Interviewer: Our subject is a mostly helical patch on a DUF433 domain-containing protein, and the nanobody that covers it.

The target sequence is: MARRSCYAEAVEETMTDQSLLERITAQAEIMDGKPVVRGTRLTVPFLLGLLAHGATVDEILEEYEGLTREDIQACLLFASRSLEQTSFLPSVREAI

The starting nanobody is: QVQLVESGGGLVQVGGSLRLSCVVSGSRFSLLVVGWYRQAPGKRREMVADIDPFGNTDYAGSVKGRFTISRDNAKKTSYLQMNNVKPEDTGVYYCRLESDNDYWGQGTQVTVSS

The two are predicted to dock like this:
């Protein structure tokens, strides 16, 4: 039995789309209700904009020490799910 | 260690112009929002202008149309061009760099004389 295979499966099983999306919140008193990473004022559009202009995830995490790689993944997933709901593009709805 | 150094302050006559500079070291300047704030004696420090990594700007209503913020990512520098200055523009001007920790410069004094 391959040790690599068991480890990879265990890691994947602890990560779900639901757990990632829970990292994104929208509260009226924070950035006018725009979607942000939980516990921060960093909006999903801002972080994705950094990536779109050529920043790497590691560079972003270096400058924004309060963020984790999972927070960036959550931003990407949130945007992906928003695109699946085309009736809401280009606007962002409060997720909570 | 992030350092911000403002320069270009001084005495300027009403209706005149002045250009402030903020040089940043110790950060990936191009990834951060840069802002200019000011504080008049006995008043709270207030936002004047900011510019994000994408070039989008925002201005306080009291300076809109008179002041222009810009950035030069290659020089890690932000500029505040102050035109048609008024007595109420008098104060200490601070550069701010927004990340997890807010970083501030030491400030540069601008005095508008009538």
């Amino acid at each position: 039995m391959a040790r690599r295979s068991c480890y990879a499966e265990a890691v994947e099983e602890t990560m779900t789309d639901q757990s990632l999306l829970e990292r994104i919140t929208a509260q009226a008193e924070i950035m006018d209700g725009k979607p942000v990473v939980r516990g921060t004022r960093l909006t999903v559009p801002f972080l994705l904009g950094l990536l779109a202009h050529g920043a790497t995830v590691d560079e972003i995490l270096e400058e924004y020490e309060g963020l984790t790689r999972e927070d960036i993944q959550a931003c990407l997933l949130f945007a992906s799910r928003s695109l699946e709901q085309t009736s809401f593009l280009p606007s962002v709805r409060e997720a909570i | 260690q992030v350092q911000l150094v403002e320069s270009g302050g001084g005495l300027v006559q009403v209706g005149g112009s002045l250009r402030l500079s903020c040089v940043v070291s110790g950060s990936r300047f191009s990834l951060l929002v840069v802002g200019w704030y000011r504080q008049a004696p006995g008043k709270r420090r207030e936002m004047v202008a900011d510019i994000d990594p994408f070039g989008n700007t925002d201005y306080a209503g009291s300076v809109k149309g008179r002041f222009t913020i810009s950035r030069d990512n290659a020089k890690k520098t932000s500029y505040l061009q102050m035109n048609n200055v008024k007595p109420e523009d008098t104060g200490v001007y601070y550069c701010r760099l927004e990340s997890d920790n807010d970083y501030w410069g030491q400030g540069t004094q601008v005095t508008v004389s009538s």

What does that surface look like?

Designer: One helical stretch presents the target's F46, G49, L50 and H53 and is largely hydrophobic. Another carries the acidic E59, E62 and E63, followed by a loop with Y64 and E65. Numbering runs sequentially along each chain, without an antibody scheme. All structures and outcomes here are model predictions, not experimental findings.

Interviewer: Edits name nanobody residues, and each trial is compared with the current lead, initially the starting design. What comes of L31D with S99D?

Designer: The pair is far inferior by the score. L31, in CDR1, lies against the target's E59 and E63, with a backbone hydrogen bond to Y64, while S99 in CDR3 only grazes E63 and Y64. The variant has no reliable pose. New negative charges may be repelled by the glutamates, but neither edit can be blamed individually.

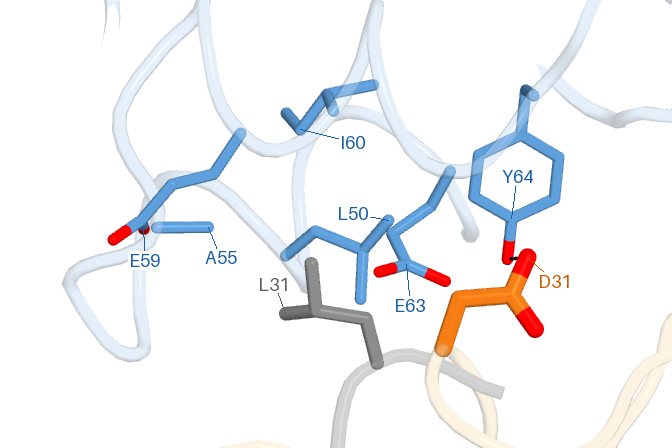
L31D near the target's E59, E63 and Y64, with the old side chain gray, the new one orange and target residues blue. In every panel, a dashed line is a polar contact in that particular model; only those that persist from model to model count as bonds in the text.

Interviewer: And L31A alone?

Designer: It is also far inferior, with no dependable placement. Alanine adds no charge, so the likely cost is losing leucine's bulk against E59 and E63.

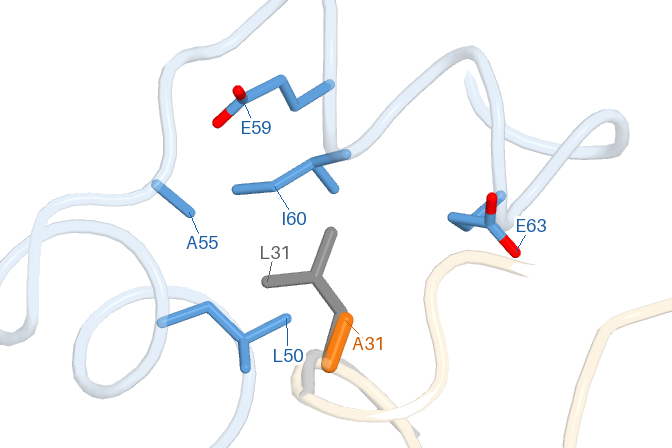
L31A laid onto the earlier pose, beside the target's L50, E59 and E63.

Interviewer: How about L31V with L32I?

Designer: By the score, that is far inferior. L32 rests on the target's Y64 in the current lead, but the variant's position is uncertain. Both replacements stay hydrophobic while branching closer to the backbone, so shape may matter, though their effects can't be separated.

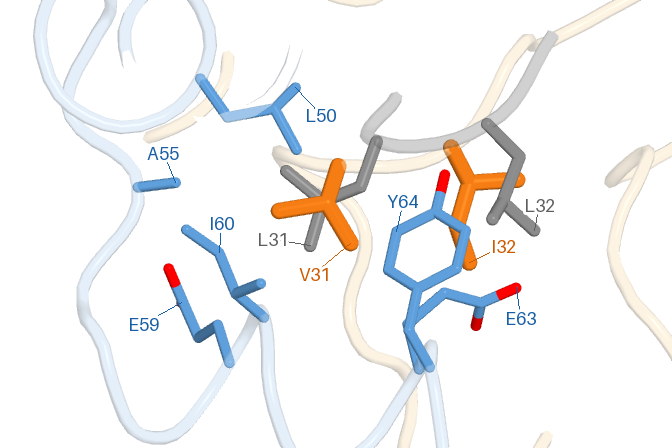
L31V and L32I near the target's E59, E63 and Y64.

Interviewer: What does P53Y do in CDR2?

Designer: The result is far inferior. Proline sits against the target's F46 and L50, and with tyrosine no convincing arrangement emerges. The larger ring may not fit, or the loop may need proline's rigidity.

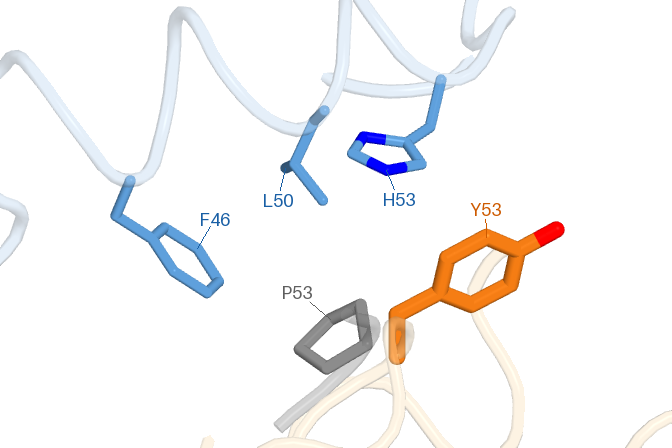
P53Y laid onto the earlier pose, by the target's F46, L50 and H53.

Interviewer: And D100E in CDR3?

Designer: The score rates it far inferior. D100 touches the target's Y64 and E65 and hydrogen-bonds to the backbone of E65 and G66. Glutamate keeps the charge and adds just one carbon, yet the pose becomes unreliable. The contacts don't explain why.

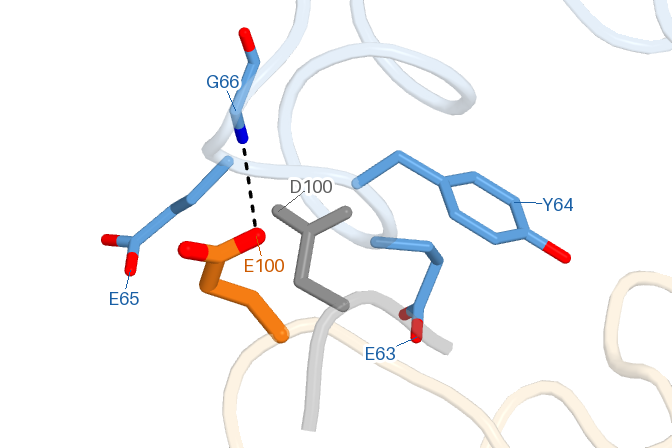
D100E beside the target's Y64, E65 and G66.

Interviewer: How does L31T fare?

Designer: It is far inferior by the score, again without a trustworthy pose. Threonine is shorter and more polar than leucine, and probably can't fill the space beside E59 and E63.

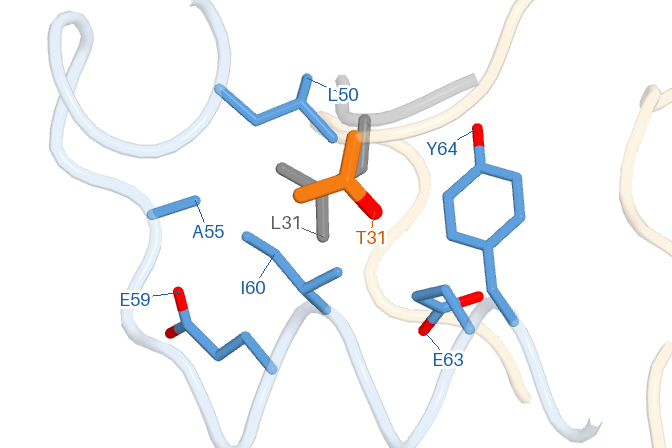
L31T among the target's L50, E59, I60 and E63.

Interviewer: What about R28Y in CDR1?

Designer: That one is far inferior. R28 lies along the target's E59 and E63, forms salt bridges with E59 and E62, and has a backbone hydrogen bond to E63. Tyrosine can't make those salt bridges, which may be why the model can't settle on a placement.

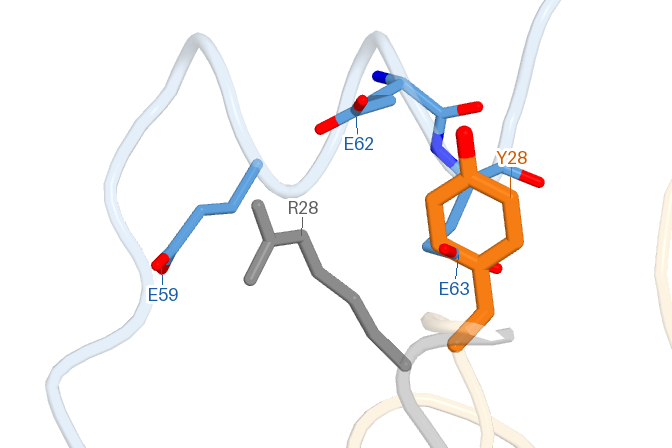
R28Y laid onto the earlier pose, facing the target's E59, E62 and E63.

Interviewer: And L32A?

Designer: It is superior by the score and becomes the current lead. Where leucine rested on Y64, alanine only brushes E63 and Y64. The nanobody's S27 and S99 gain hydrogen bonds to E63, and S99 also settles against it. Meanwhile R28 stops lying along E63, and D100 loses its bond to G66. Less bulk may let the neighboring loops seat differently.

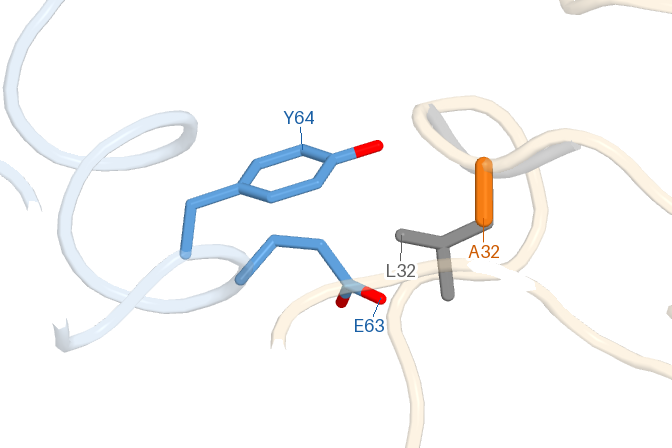
L32A next to the target's E63 and Y64.

Interviewer: With A32 in place, how does R28Y do?

Designer: It remains far inferior. Arginine still bridges to E59 and E62 in the current lead, and tyrosine again leaves the pose in doubt. A large neutral ring seems ill-suited to this acidic cluster.

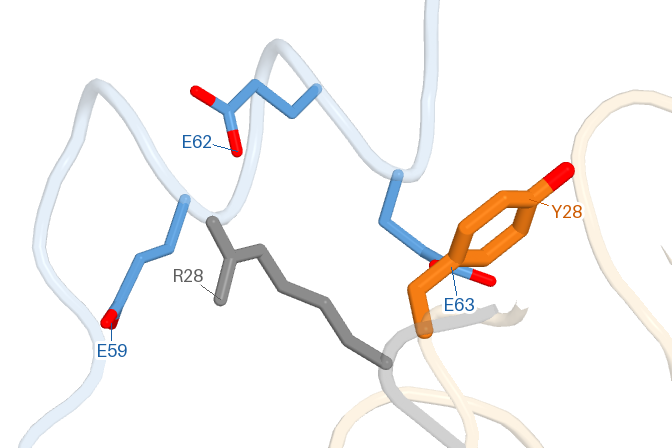
R28Y laid onto the current lead's pose, near the target's E59, E62 and E63.

Interviewer: And D100E on this background?

Designer: This time the score is about level, so D100 stays. Here aspartate touches Y64 and sits near the like charge of E65. Glutamate touches both and bonds to the backbone of E65 and G66, but S99 loses contact with Y64, perhaps offsetting that. An edit's effect can depend on the rest of the design.

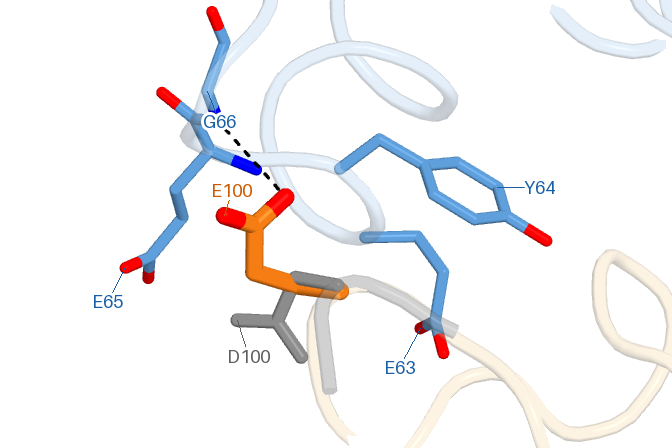
D100E with the target's E63, Y64, E65 and G66.

Interviewer: What happens with R28H and L97K together?

Designer: The pair is superior by the score, and both edits join the current lead. H28 gives up arginine's salt bridges but lies against E59 and E63, hydrogen-bonds to E62 and keeps the backbone bond to E63. In CDR3, L97 had no consistent target contact, whereas K97 forms a salt bridge with E63. D100 regains its bond to G66, while S27 and S99 lose theirs to E63. Lysine suits an acidic partner, but neither edit is tested alone, so the credit can't be divided.

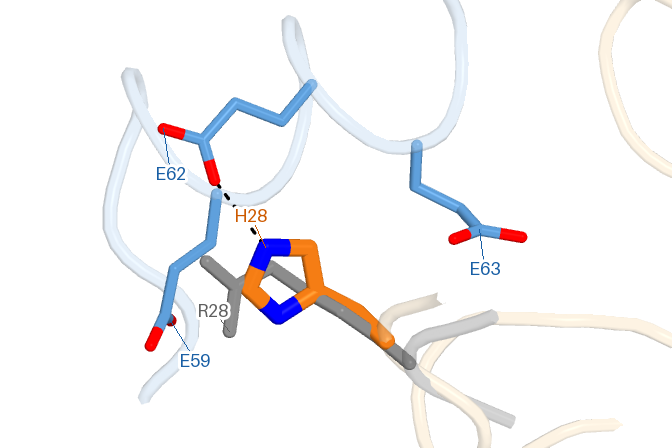
R28H against the target's E59, E62 and E63.

Interviewer: How does S27D in CDR1 compare?

Designer: It comes out inferior. Both serine and aspartate merely skim E63. S99 recovers a hydrogen bond to E63, but H28 loses its backbone bond there. The added negative charge may nudge the loop out of position.

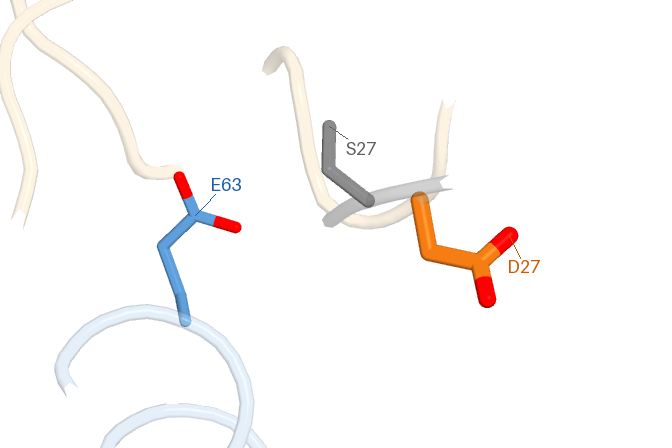
S27D near the target's E63.

Interviewer: And D100Y?

Designer: The score is essentially unchanged, and aspartate remains. Tyrosine lies against Y64, E65 and G66 but drops the hydrogen bonds to the target's backbone. Broader contact seems to roughly compensate.

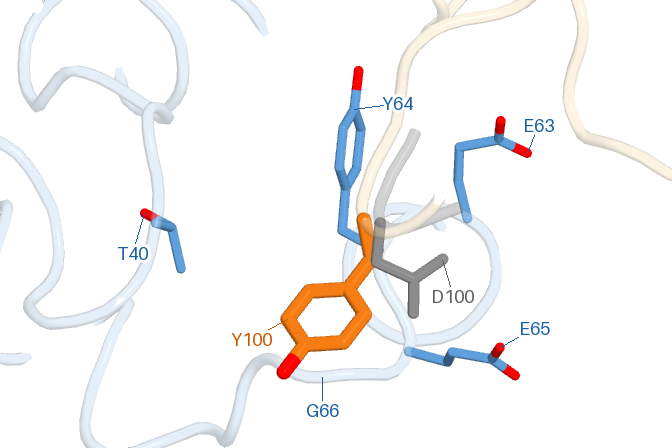
D100Y alongside the target's T40, Y64, E65 and G66.

Interviewer: What of F54T in CDR2?

Designer: By the score it is far inferior. F54 spreads across the target's F46, G49, L50 and H53, where glycine's lack of a side chain leaves room for a ring. Small, polar threonine probably can't cover that surface, and no credible pose results.

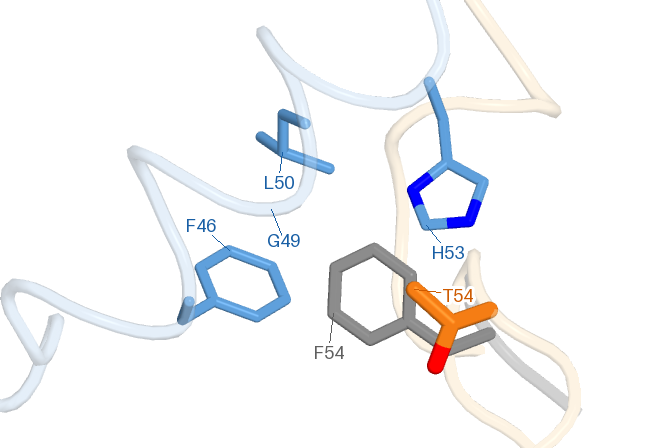
F54T by the target's F46, G49, L50 and H53.

Interviewer: And S27I?

Designer: It is inferior to the current lead. Isoleucine trades serine's faint touch on E63 for contact with E62, but H28 again loses its backbone bond to E63. Since both replacements cost that bond, size may matter more here than charge.

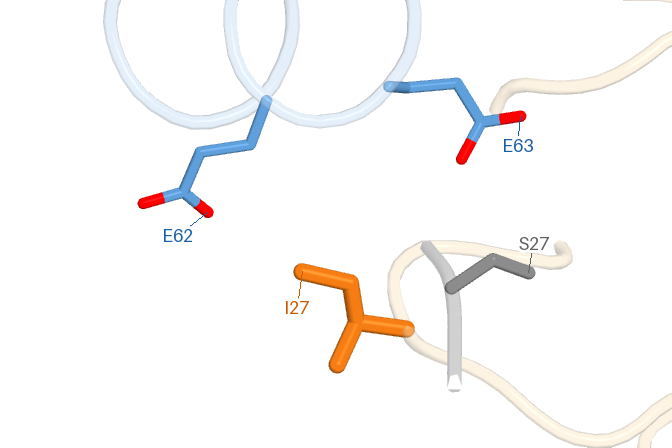
S27I beside the target's E62 and E63.

Interviewer: Where does L31K land?

Designer: It is far inferior by the score. In the current lead, L31 nestles among the target's A55, E59, I60 and E63; with lysine, the placement can't be trusted. Despite the glutamates, this looks like a hydrophobic pocket where a charge would be costly to bury.

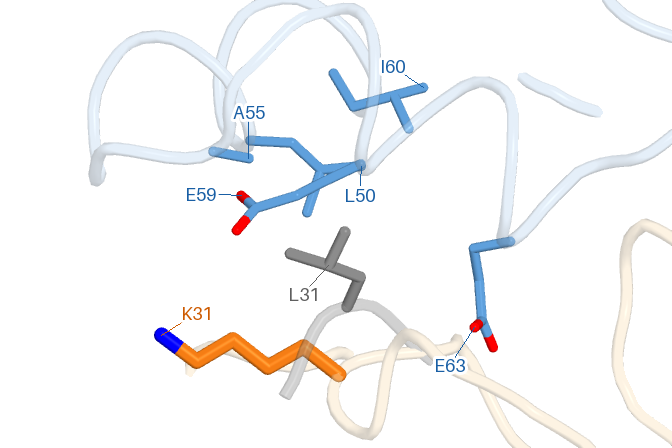
L31K among the target's A55, E59, I60 and E63.

Interviewer: And L31M?

Designer: The score is inferior, though by less than with lysine. Methionine keeps leucine's contacts and the backbone bond to Y64, and also reaches L50, so the contacts don't explain the drop. Leucine's branched, less flexible shape may simply fit better.

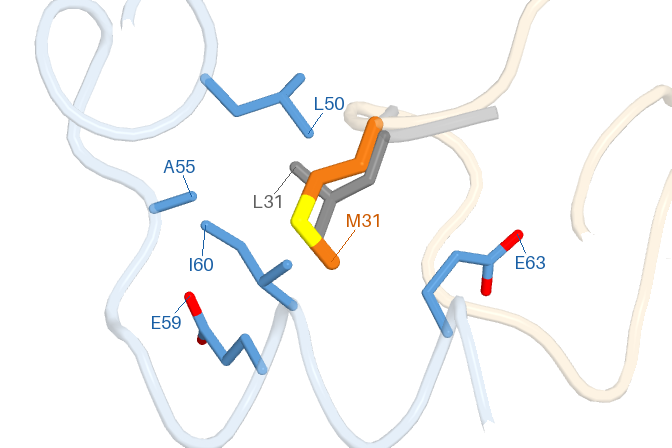
L31M with the target's L50, A55, E59, I60 and E63.

Interviewer: What does D100M bring?

Designer: It is superior by the score and is carried forward. Methionine gives up the bonds to the backbone of E65 and G66, keeps contact with Y64 and E65, and reaches the target's T40. S99 stops resting on E63. Removing the charge is probably not the whole reason, since tyrosine does that without a gain. A flexible, nonpolar reach toward T40 may be the difference.

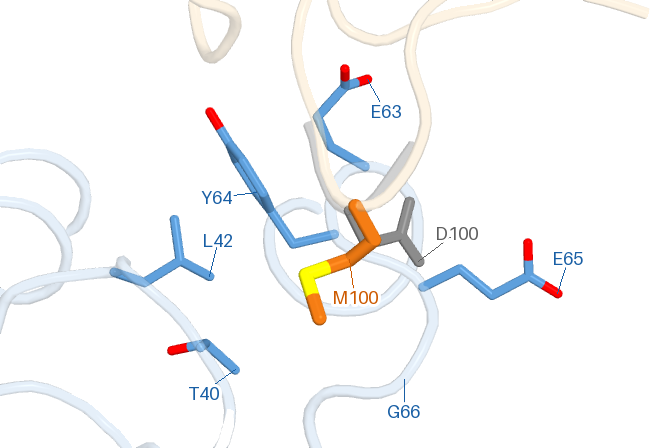
D100M by the target's T40, L42, Y64 and E65.

Interviewer: And F54L?

Designer: The score puts it far inferior, so F54 stays. Leucine keeps G49 and H53 but loses F46 and L50. Hydrophobicity alone seems insufficient without the ring's breadth.

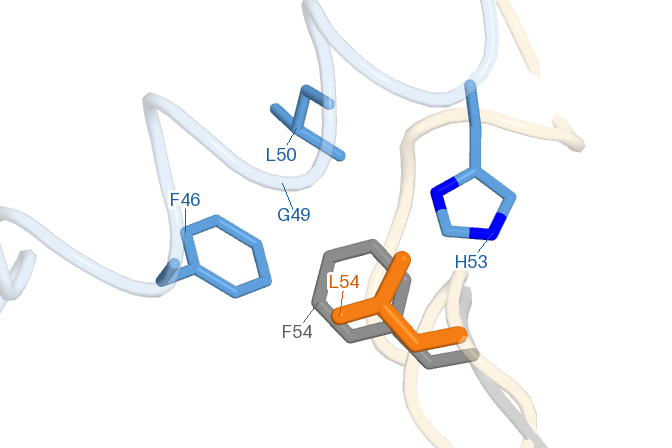
F54L facing the target's F46, G49, L50 and H53.

Interviewer: Which design is best overall?

Designer: The one carrying R28H, L32A, L97K and D100M. It is far superior to the start by the score, although its predicted interface is only moderately confident.

Its sequence is: QVQLVESGGGLVQVGGSLRLSCVVSGSHFSLAVVGWYRQAPGKRREMVADIDPFGNTDYAGSVKGRFTISRDNAKKTSYLQMNNVKPEDTGVYYCRKESMNDYWGQGTQVTVSS

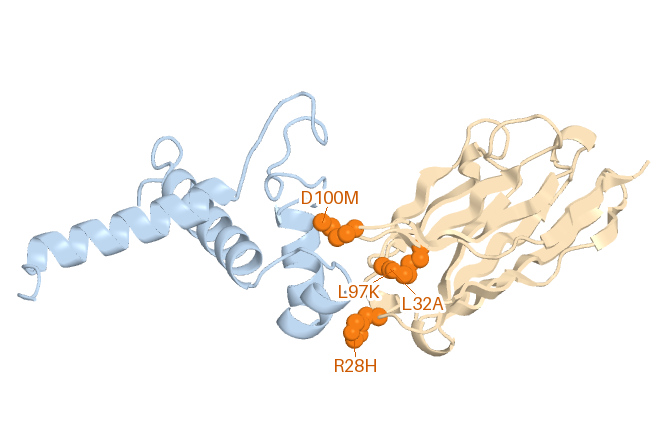
The final complex, with the target pale blue, the nanobody pale orange and side chains that differ from the start as orange spheres.

Interviewer: So what does this target want from a binder?

Designer: The predictions favor leucine at nanobody position 31, among the target's L50, A55, E59, I60 and E63, and phenylalanine at 54, spanning F46, G49, L50 and H53. P53 and the untested V33 add contact with F46. At the target's glutamates they favor polar and positive partners, H28 together with K97. They also prefer small residues at 27 and 32, and a flexible, nonpolar methionine at 100, toward T40, Y64 and E65. They argue against shortening or charging position 31, losing the ring at 54, enlarging 27, and placing tyrosine at 28 or 53.